The target is a MoaD/ThiS family protein from a Bacillota bacterium: MRVRFFFFLKEAAGTDEVLIPAGSAPCLRALVQVLQDRFGERLARQIVTEDGEIRRDINILVNGRNVQFLEGADTKLDDDDTISFLSPVAGG

The starting binder is a nanobody: QVQLQESGGGLVQAGGSLRLSCAVSGITFSLYWMYWYRQAPGKQRELVAIIADDGEIMYADSAKGRFTISRDNTKNTVYLQMDNLKPEDTAVYYCNAERGGVDYWGQGTQVTVSS

Predicted starting complex, target first:
């Protein structure tokens, strides 16, 4: 699956894109854990709270569809999906 | 009272153009990120375009090269110029204003593209 980082999250990840191996993340919750393990605390602080919940001030899209309109962290992912993580600039 | 009011939708022939507007009141518009989403009948709402408070823009793949998002902070309005329209662009188009995890939605405007 393809993961894209936009705006401030590009800096936190050190890249604008990464490929995640097939079968690594069956849902968004699992993908977030894979990304934390790969990119460490710089990215994790921008995506999850101290309690491990996905932060409310970022947007996550699965094939252009915001997960707030899907199943949130339990949204199922396919190996050919594109997942986009968006964190606004300090403006907002 | 926060209000987002979309306008500019309608019926258009394939290959035609429409310009959507979303007039915003009740917030400090210049501080908000503005989004256009669309939803066809029986489908999930999908992103079309984003314009950040500083003017940075992102387009969904379906919109690249055909749609243009812009904002006018003096009129508290975000726009979506839609060119070379196709029947698959038929949907209700929604504007969305977001800051810090709090968001506001318009009621939507219908766009219908006939073949």
């Amino acid at each position: 699956m393809r993961v894209r980082f936009f705006f401030f999250l590009k800096e936190a990840a050190g890249t604008d894109e990464v490929l995640i191996p097939a079968g690594s993340a069956p849902c968004l919750r699992a993908l977030v854990q894979v990304l934390q393990d790969r990119f460490g605390e710089r990215l994790a602080r921008q995506i999850v709270t101290e309690d491990g919940e996905i932060r409310r001030d970022i947007n996550i899209l699965v094939n252009g569809r915001n997960v707030q309109f899907l199943e949130g962290a339990d949204t199922k992912l396919d190996d050919d999906d594109t997942i986009s993580f968006l964190s606004p600039v300090a403006g907002g | 009272q926060v209000q987002l009011q979309e306008s500019g939708g309608g019926l258009v022939q394939a290959g035609g153009s429409l310009r959507l507007s979303c007039a915003v009141s009740g917030i400090t518009f210049s501080l908000y990120w503005m989004y256009w989403y669309r939803q066809a009948p029986g489908k999930q709402r999908e992103l079309v375009a984003i314009i950040a408070d500083d003017g940075e823009i992102m387009y969904a793949d379906s919109a690249k090269g055909r749609f243009t998002i812009s904002r006018d902070n003096t009129k508290n309005t975000v726009y979506l110029q839609m060119d070379n329209l196709k029947p698959e662009d038929t949907a209700v188009y929604y504007c969305n204003a977001e800051r810090g995890g709090v968001d506001y939605w318009g009621q939507g405007t219908q766009v219908t593209v006939s073949s």

Numbering is sequential along each chain, not by an antibody scheme. The site spans the target's strands and neighbouring loops and helices. On one side, binder Trp33, Glu56 and Met58 gather around target Phe7. On the other, binder framework residues Tyr37, Arg45 and Trp105 meet target Phe69. Binder Tyr35 and Glu98 both hydrogen-bond to target Asn59.

Every structure and outcome here is computed, not measured. Each design mutates the template, the best binder so far, and is compared with it. Mutations carry forward only when a design becomes the template.

## Design 1

In our computational screen, Leu31→Tyr, Ile50→Arg and Asp54→Gly are predicted to weaken binding. No reliable pose emerges. Ile50 in CDR2 grazes target Leu86, so arginine may bring a charge into hydrophobic surroundings.

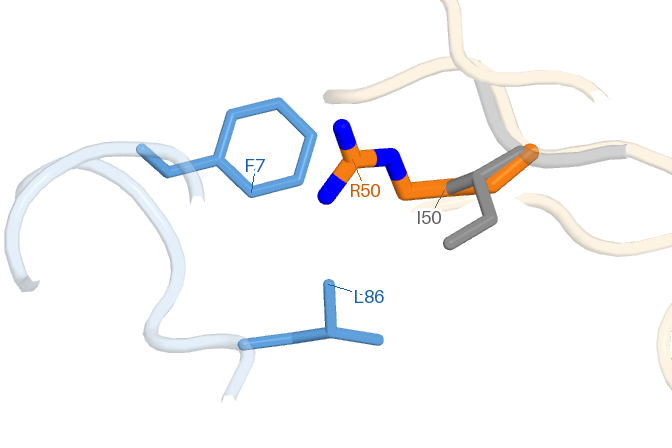
Ile50→Arg overlaid on the template's pose, with the old side chain gray, the new one orange, and target Phe7 and Leu86 blue. These views use one predicted model apiece and draw its polar contacts as dashes; the text goes by what most predictions agree on, which may be fewer bonds.

## Design 2

Introducing Leu31→Met, Glu56→Leu and Arg99→Ser lowers predicted affinity. Of the original residues, only Glu56 in CDR2 has a firm contact, against target Phe7. Its replacement is a plausible cause, but the new arrangement is uncertain.

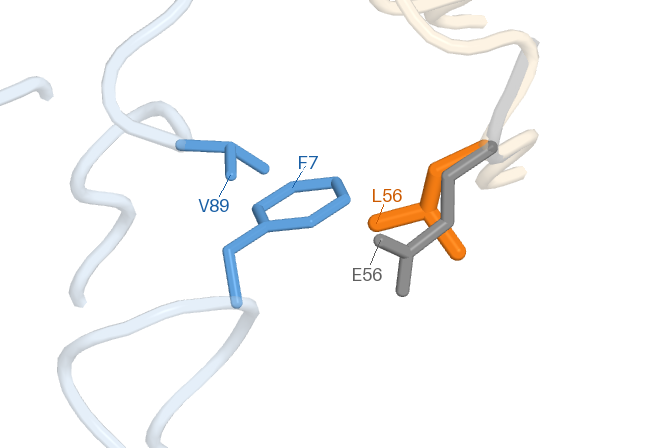
Glu56→Leu overlaid on the template's pose, near target Phe7 and Val89.

## Design 3

Trp33→Tyr, Glu98→Asn and Asp103→His make the nanobody a worse binder in the model. It cannot be placed confidently. Trp33 in CDR1 covers target Phe7 and Ser87 through Val89, while Glu98 in CDR3 reaches target Asn59. The smaller replacements may fall short of these partners.

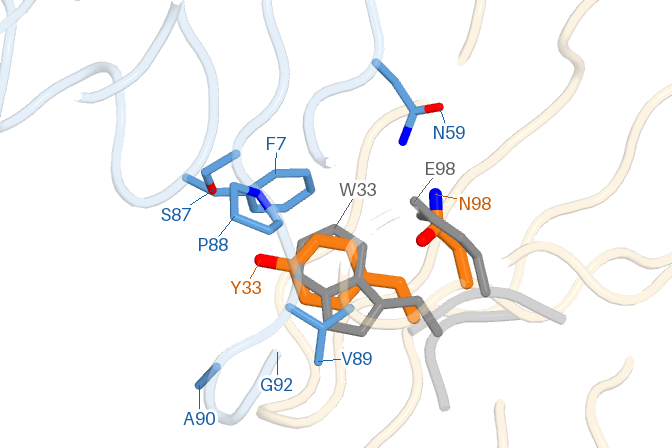
Trp33→Tyr and Glu98→Asn, with target residues including Phe7, Asn59 and Pro88.

## Design 4

Consider Leu31→Phe with Glu56→Gln, which leaves predicted binding about the same. Position 31 loses a faint contact with target Gly91, and binder Trp33 slips off target Val89. Gln56 still rests on target Phe7, suggesting that shape matters more than charge here. The template stays.

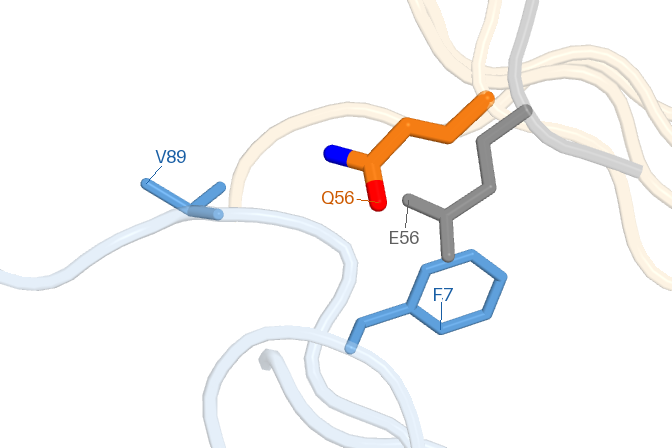
Glu56→Gln beside target Phe7 and Val89.

## Design 5

In our screen, Leu31→Tyr with Ile50→Asp is predicted to weaken binding. The pose is unresolved. Either charge may be unwelcome near target Leu86, although both charged variants at position 50 also carry Tyr31.

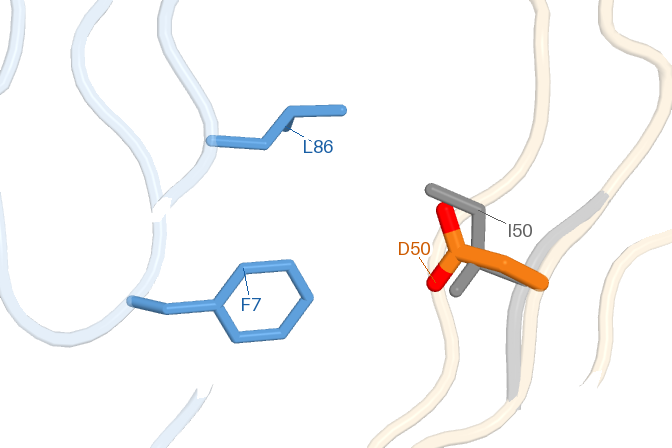
Ile50→Asp overlaid on the template's pose, near target Phe7 and Leu86.

## Design 6

Introducing Tyr32→Pro, Tyr35→Lys and Glu56→Tyr sharply lowers computed affinity. No dependable pose shows why. Proline could distort CDR1, lysine replaces a hydrogen-bond partner of target Asn59, and tyrosine could crowd target Phe7.

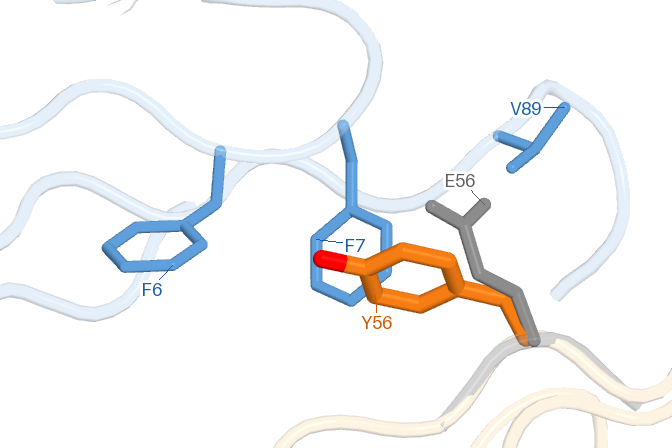
Glu56→Tyr overlaid on the template's pose, near target Phe6, Phe7 and Val89.

## Design 7

Asp53→Ser, Met58→Ala and Asp103→His make modelled binding worse. The new contacts are uncertain. Both aspartates only skim the target, whereas Met58 in CDR2 lies against target Phe6 and Phe7, so alanine probably sacrifices hydrophobic packing.

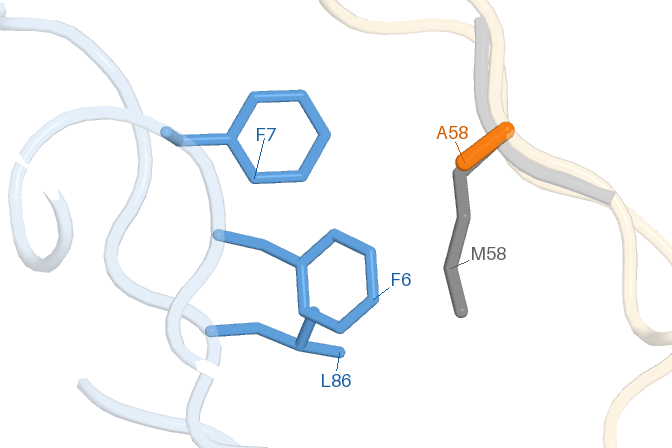
Met58→Ala overlaid on the template's pose, near target Phe6, Phe7 and Leu86.

## Design 8

Consider Tyr32→Glu with Glu56→Phe, which is expected to worsen binding greatly. The model settles on no clear pose. A ring at position 56 may again crowd target Phe7, or Tyr32 may support CDR1 despite having no stable target contact.

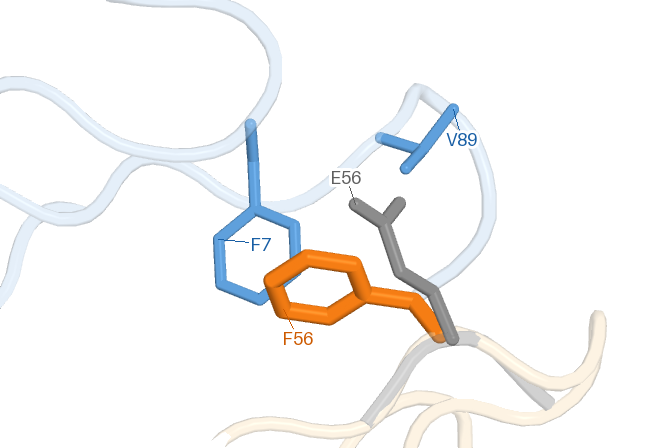
Glu56→Phe overlaid on the template's pose, near target Phe7 and Val89.

## Design 9

Our screen predicts that Glu98→Leu with Asp103→Ser weakens binding. Placement is uncertain, but leucine's side chain cannot hydrogen-bond to target Asn59. That likely matters more than Asp103's glancing contact with target Gln68.

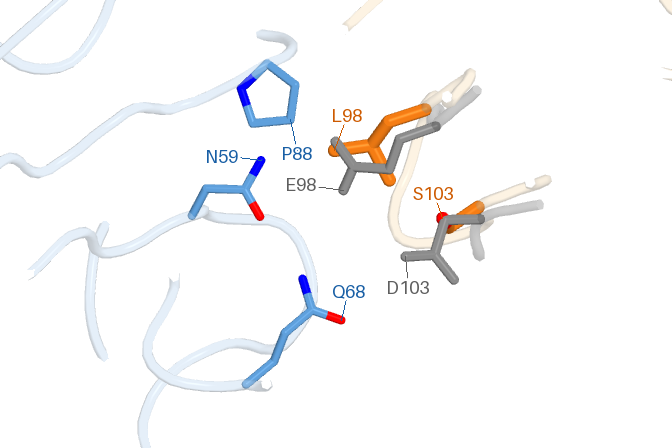
Glu98→Leu and Asp103→Ser, with target Asn59, Gln68 and Pro88.

## Design 10

Introducing Tyr35→Arg and Gly101→Gln greatly lowers predicted affinity. No trustworthy pose results. Like lysine, arginine at position 35 may fit poorly beside target Asn59, though added bulk at position 101, near target Arg56 and Asp57, could also contribute.

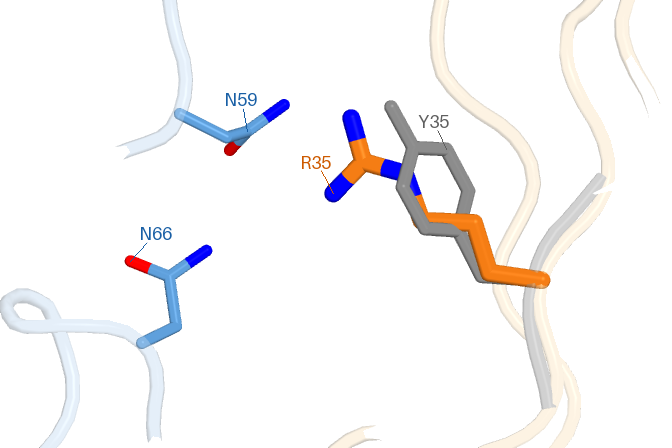
Tyr35→Arg overlaid on the template's pose, near target Asn59 and Asn66.

## Design 11

Tyr35→Thr and Glu98→Gln make the nanobody a far better binder in the model. Thr35 gives up the hydrogen bond to target Asn59 and has no lasting target contact. Gln98 keeps its own bond to Asn59 and adds packing against target Pro88.

A neutral amide can both donate and accept hydrogen bonds and is cheaper to bury than a carboxylate, and the smaller threonine may give it room. Neither mutation is tested alone. This design becomes the template.

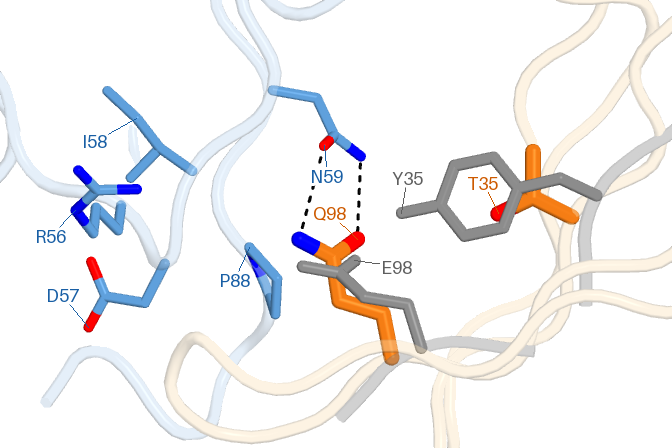
Glu98→Gln and Tyr35→Thr, with target Arg56 through Asn59 and Pro88.

## Design 12

Consider Glu56→Tyr with Gly100→Ser, which greatly worsens computed binding. In the current template, Glu56 touches target Phe7 and also forms a salt bridge with target Lys10, while Gly100 brushes target Asp57. The variant's pose is unclear, but tyrosine cannot supply that charge pair, which may explain part of the loss.

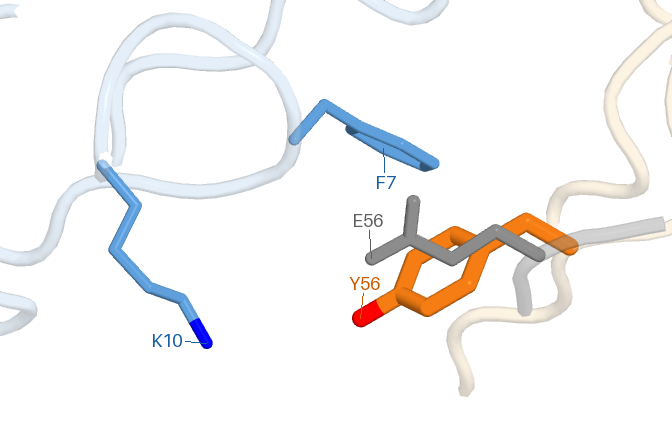
Glu56→Tyr beside target Phe7 and Lys10.

## Design 13

In our screen, Gln98→Tyr, Gly101→Leu and Asp103→Asn are predicted to weaken binding severely. Tyr98 lies against target Asn59 and Pro88, but its hydrogen bond goes to the backbone of target Asp57. Leu101 gains packing against target Arg56 and Asp57, and Asn103 loses touch with target Gln68. The added contacts may not repay the lost bond to Asn59.

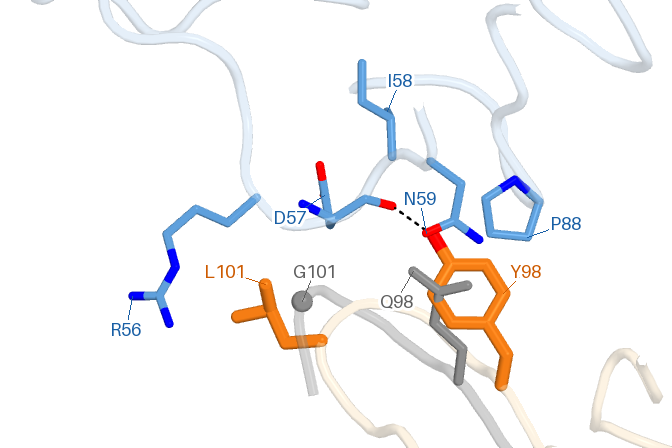
Gln98→Tyr and Gly101→Leu, with target Arg56 through Asn59 and Pro88.

## Design 14

Introducing Gln98→Leu and Gly101→Glu lowers expected affinity steeply. The complex is not confidently modelled. Leucine again removes a hydrogen-bond partner of target Asn59, and glutamate might be repelled by target Asp57.

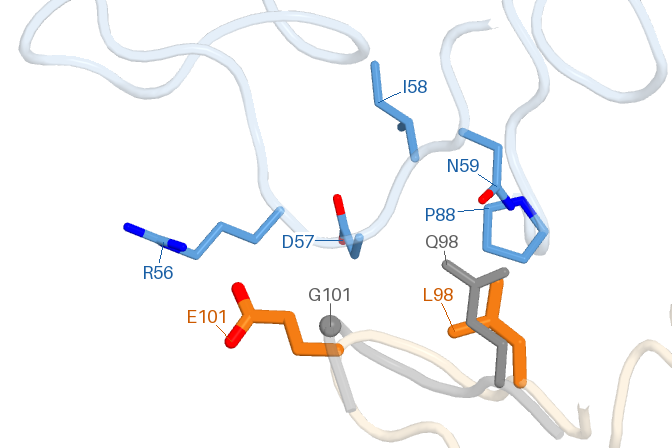
Gln98→Leu and Gly101→Glu, with target Arg56 through Asn59 and Pro88.

## Design 15

Ile50→Thr and Gly101→Thr make predicted binding better. Thr50 sits against target Phe7, as Ile50 does in the template. Thr101 rests on target Arg56 and Asp57, which glycine hardly reaches. A small polar side chain may suit this charged loop, though either mutation could supply the gain. Both enter the template.

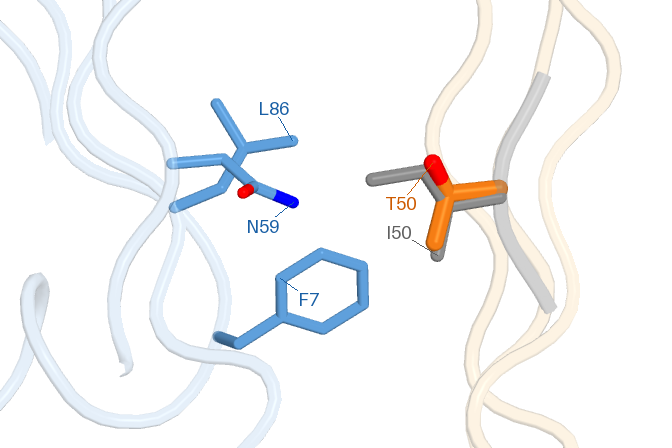
Ile50→Thr, with target Phe7, Asn59 and Leu86.

## Design 16

Consider Asp53→Met, Ile57→Pro and Asp103→His, which together improve modelled binding. Met53 in CDR2 reaches target Pro88, whereas aspartate has no stable contact, and binder Trp33 gains packing against target Asn59. Pro57, like isoleucine, only grazes target Phe7, and His103 skims target Asn59 as well as Gln68.

The hydrophobic contact with Pro88 is a plausible source of the gain, but it is not isolated. All three mutations join the template.

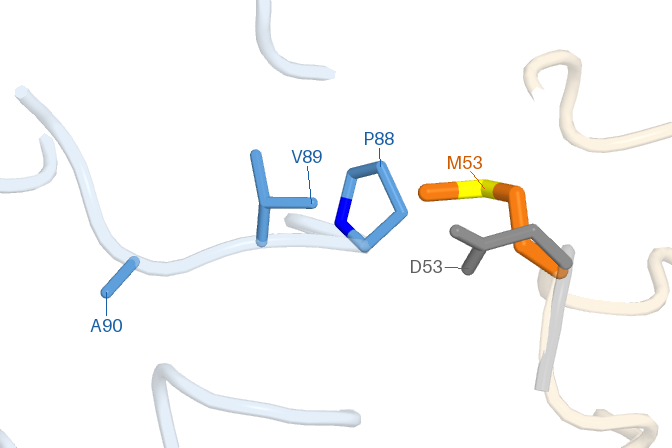
Asp53→Met beside target Pro88, Val89 and Ala90.

## Design 17

In our screen, Pro57→Gly with Thr101→Tyr is predicted to weaken binding. Tyr101 keeps the contact with target Arg56 but loses target Asp57. Gly57 still brushes target Phe7, though it may loosen the binder's backbone. The template stays.

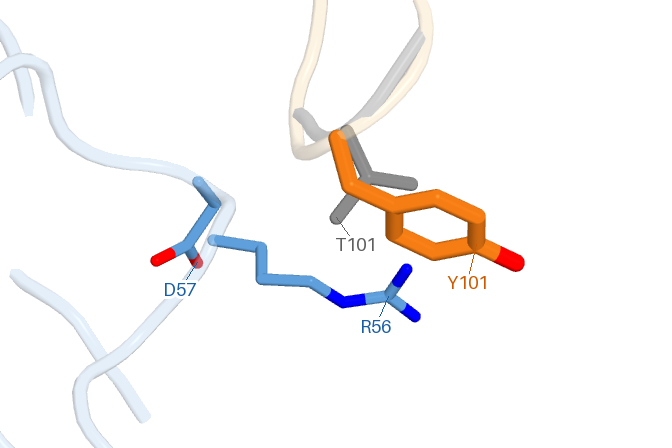
Thr101→Tyr beside target Arg56 and Asp57.

## The final binder

Design 16 is the best overall and is predicted to bind far better than the start. It carries Tyr35→Thr, Ile50→Thr, Asp53→Met, Ile57→Pro, Glu98→Gln, Gly101→Thr and Asp103→His.

Its sequence is: QVQLQESGGGLVQAGGSLRLSCAVSGITFSLYWMTWYRQAPGKQRELVATIAMDGEPMYADSAKGRFTISRDNTKNTVYLQMDNLKPEDTAVYYCNAQRGTVHYWGQGTQVTVSS

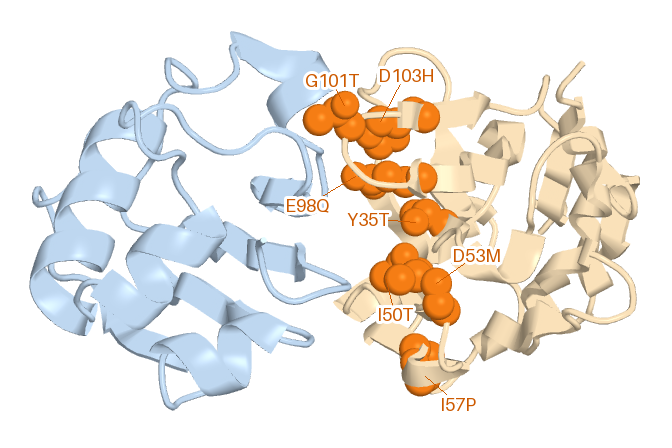
The final complex, with the target pale blue, the binder pale orange and the mutated side chains as orange spheres.

## What the target wants

The predictions favor broad packing around target Phe7, Leu86 and Pro88, supplied by a large aromatic at binder position 33 and methionines at 53 and 58. Binder Glu56 borders this patch and pairs with target Lys10. At target Asn59, they favor a neutral hydrogen-bonding Gln98 together with a small Thr35. Compact threonines also suit position 50, against target Phe7, and position 101, against target Arg56 and Asp57.

The binder's framework carries the rest. Tyr37, Arg45 and Trp105 surround target Phe69, Gln44 meets target Arg65 and Leu70, Leu47 holds target Leu61 and Gly64, and Asp61 pairs with target Arg4. These positions are never mutated, so their tolerance is unknown.

The predictions disfavor positive charge at binder position 35, either charge at 50, leucine or aromatics at 56, smaller residues at 33 and 58, larger residues than threonine at 101, and side chains at 98 unlikely to keep the bond to target Asn59. Every design combines mutations, so each preference remains an inference.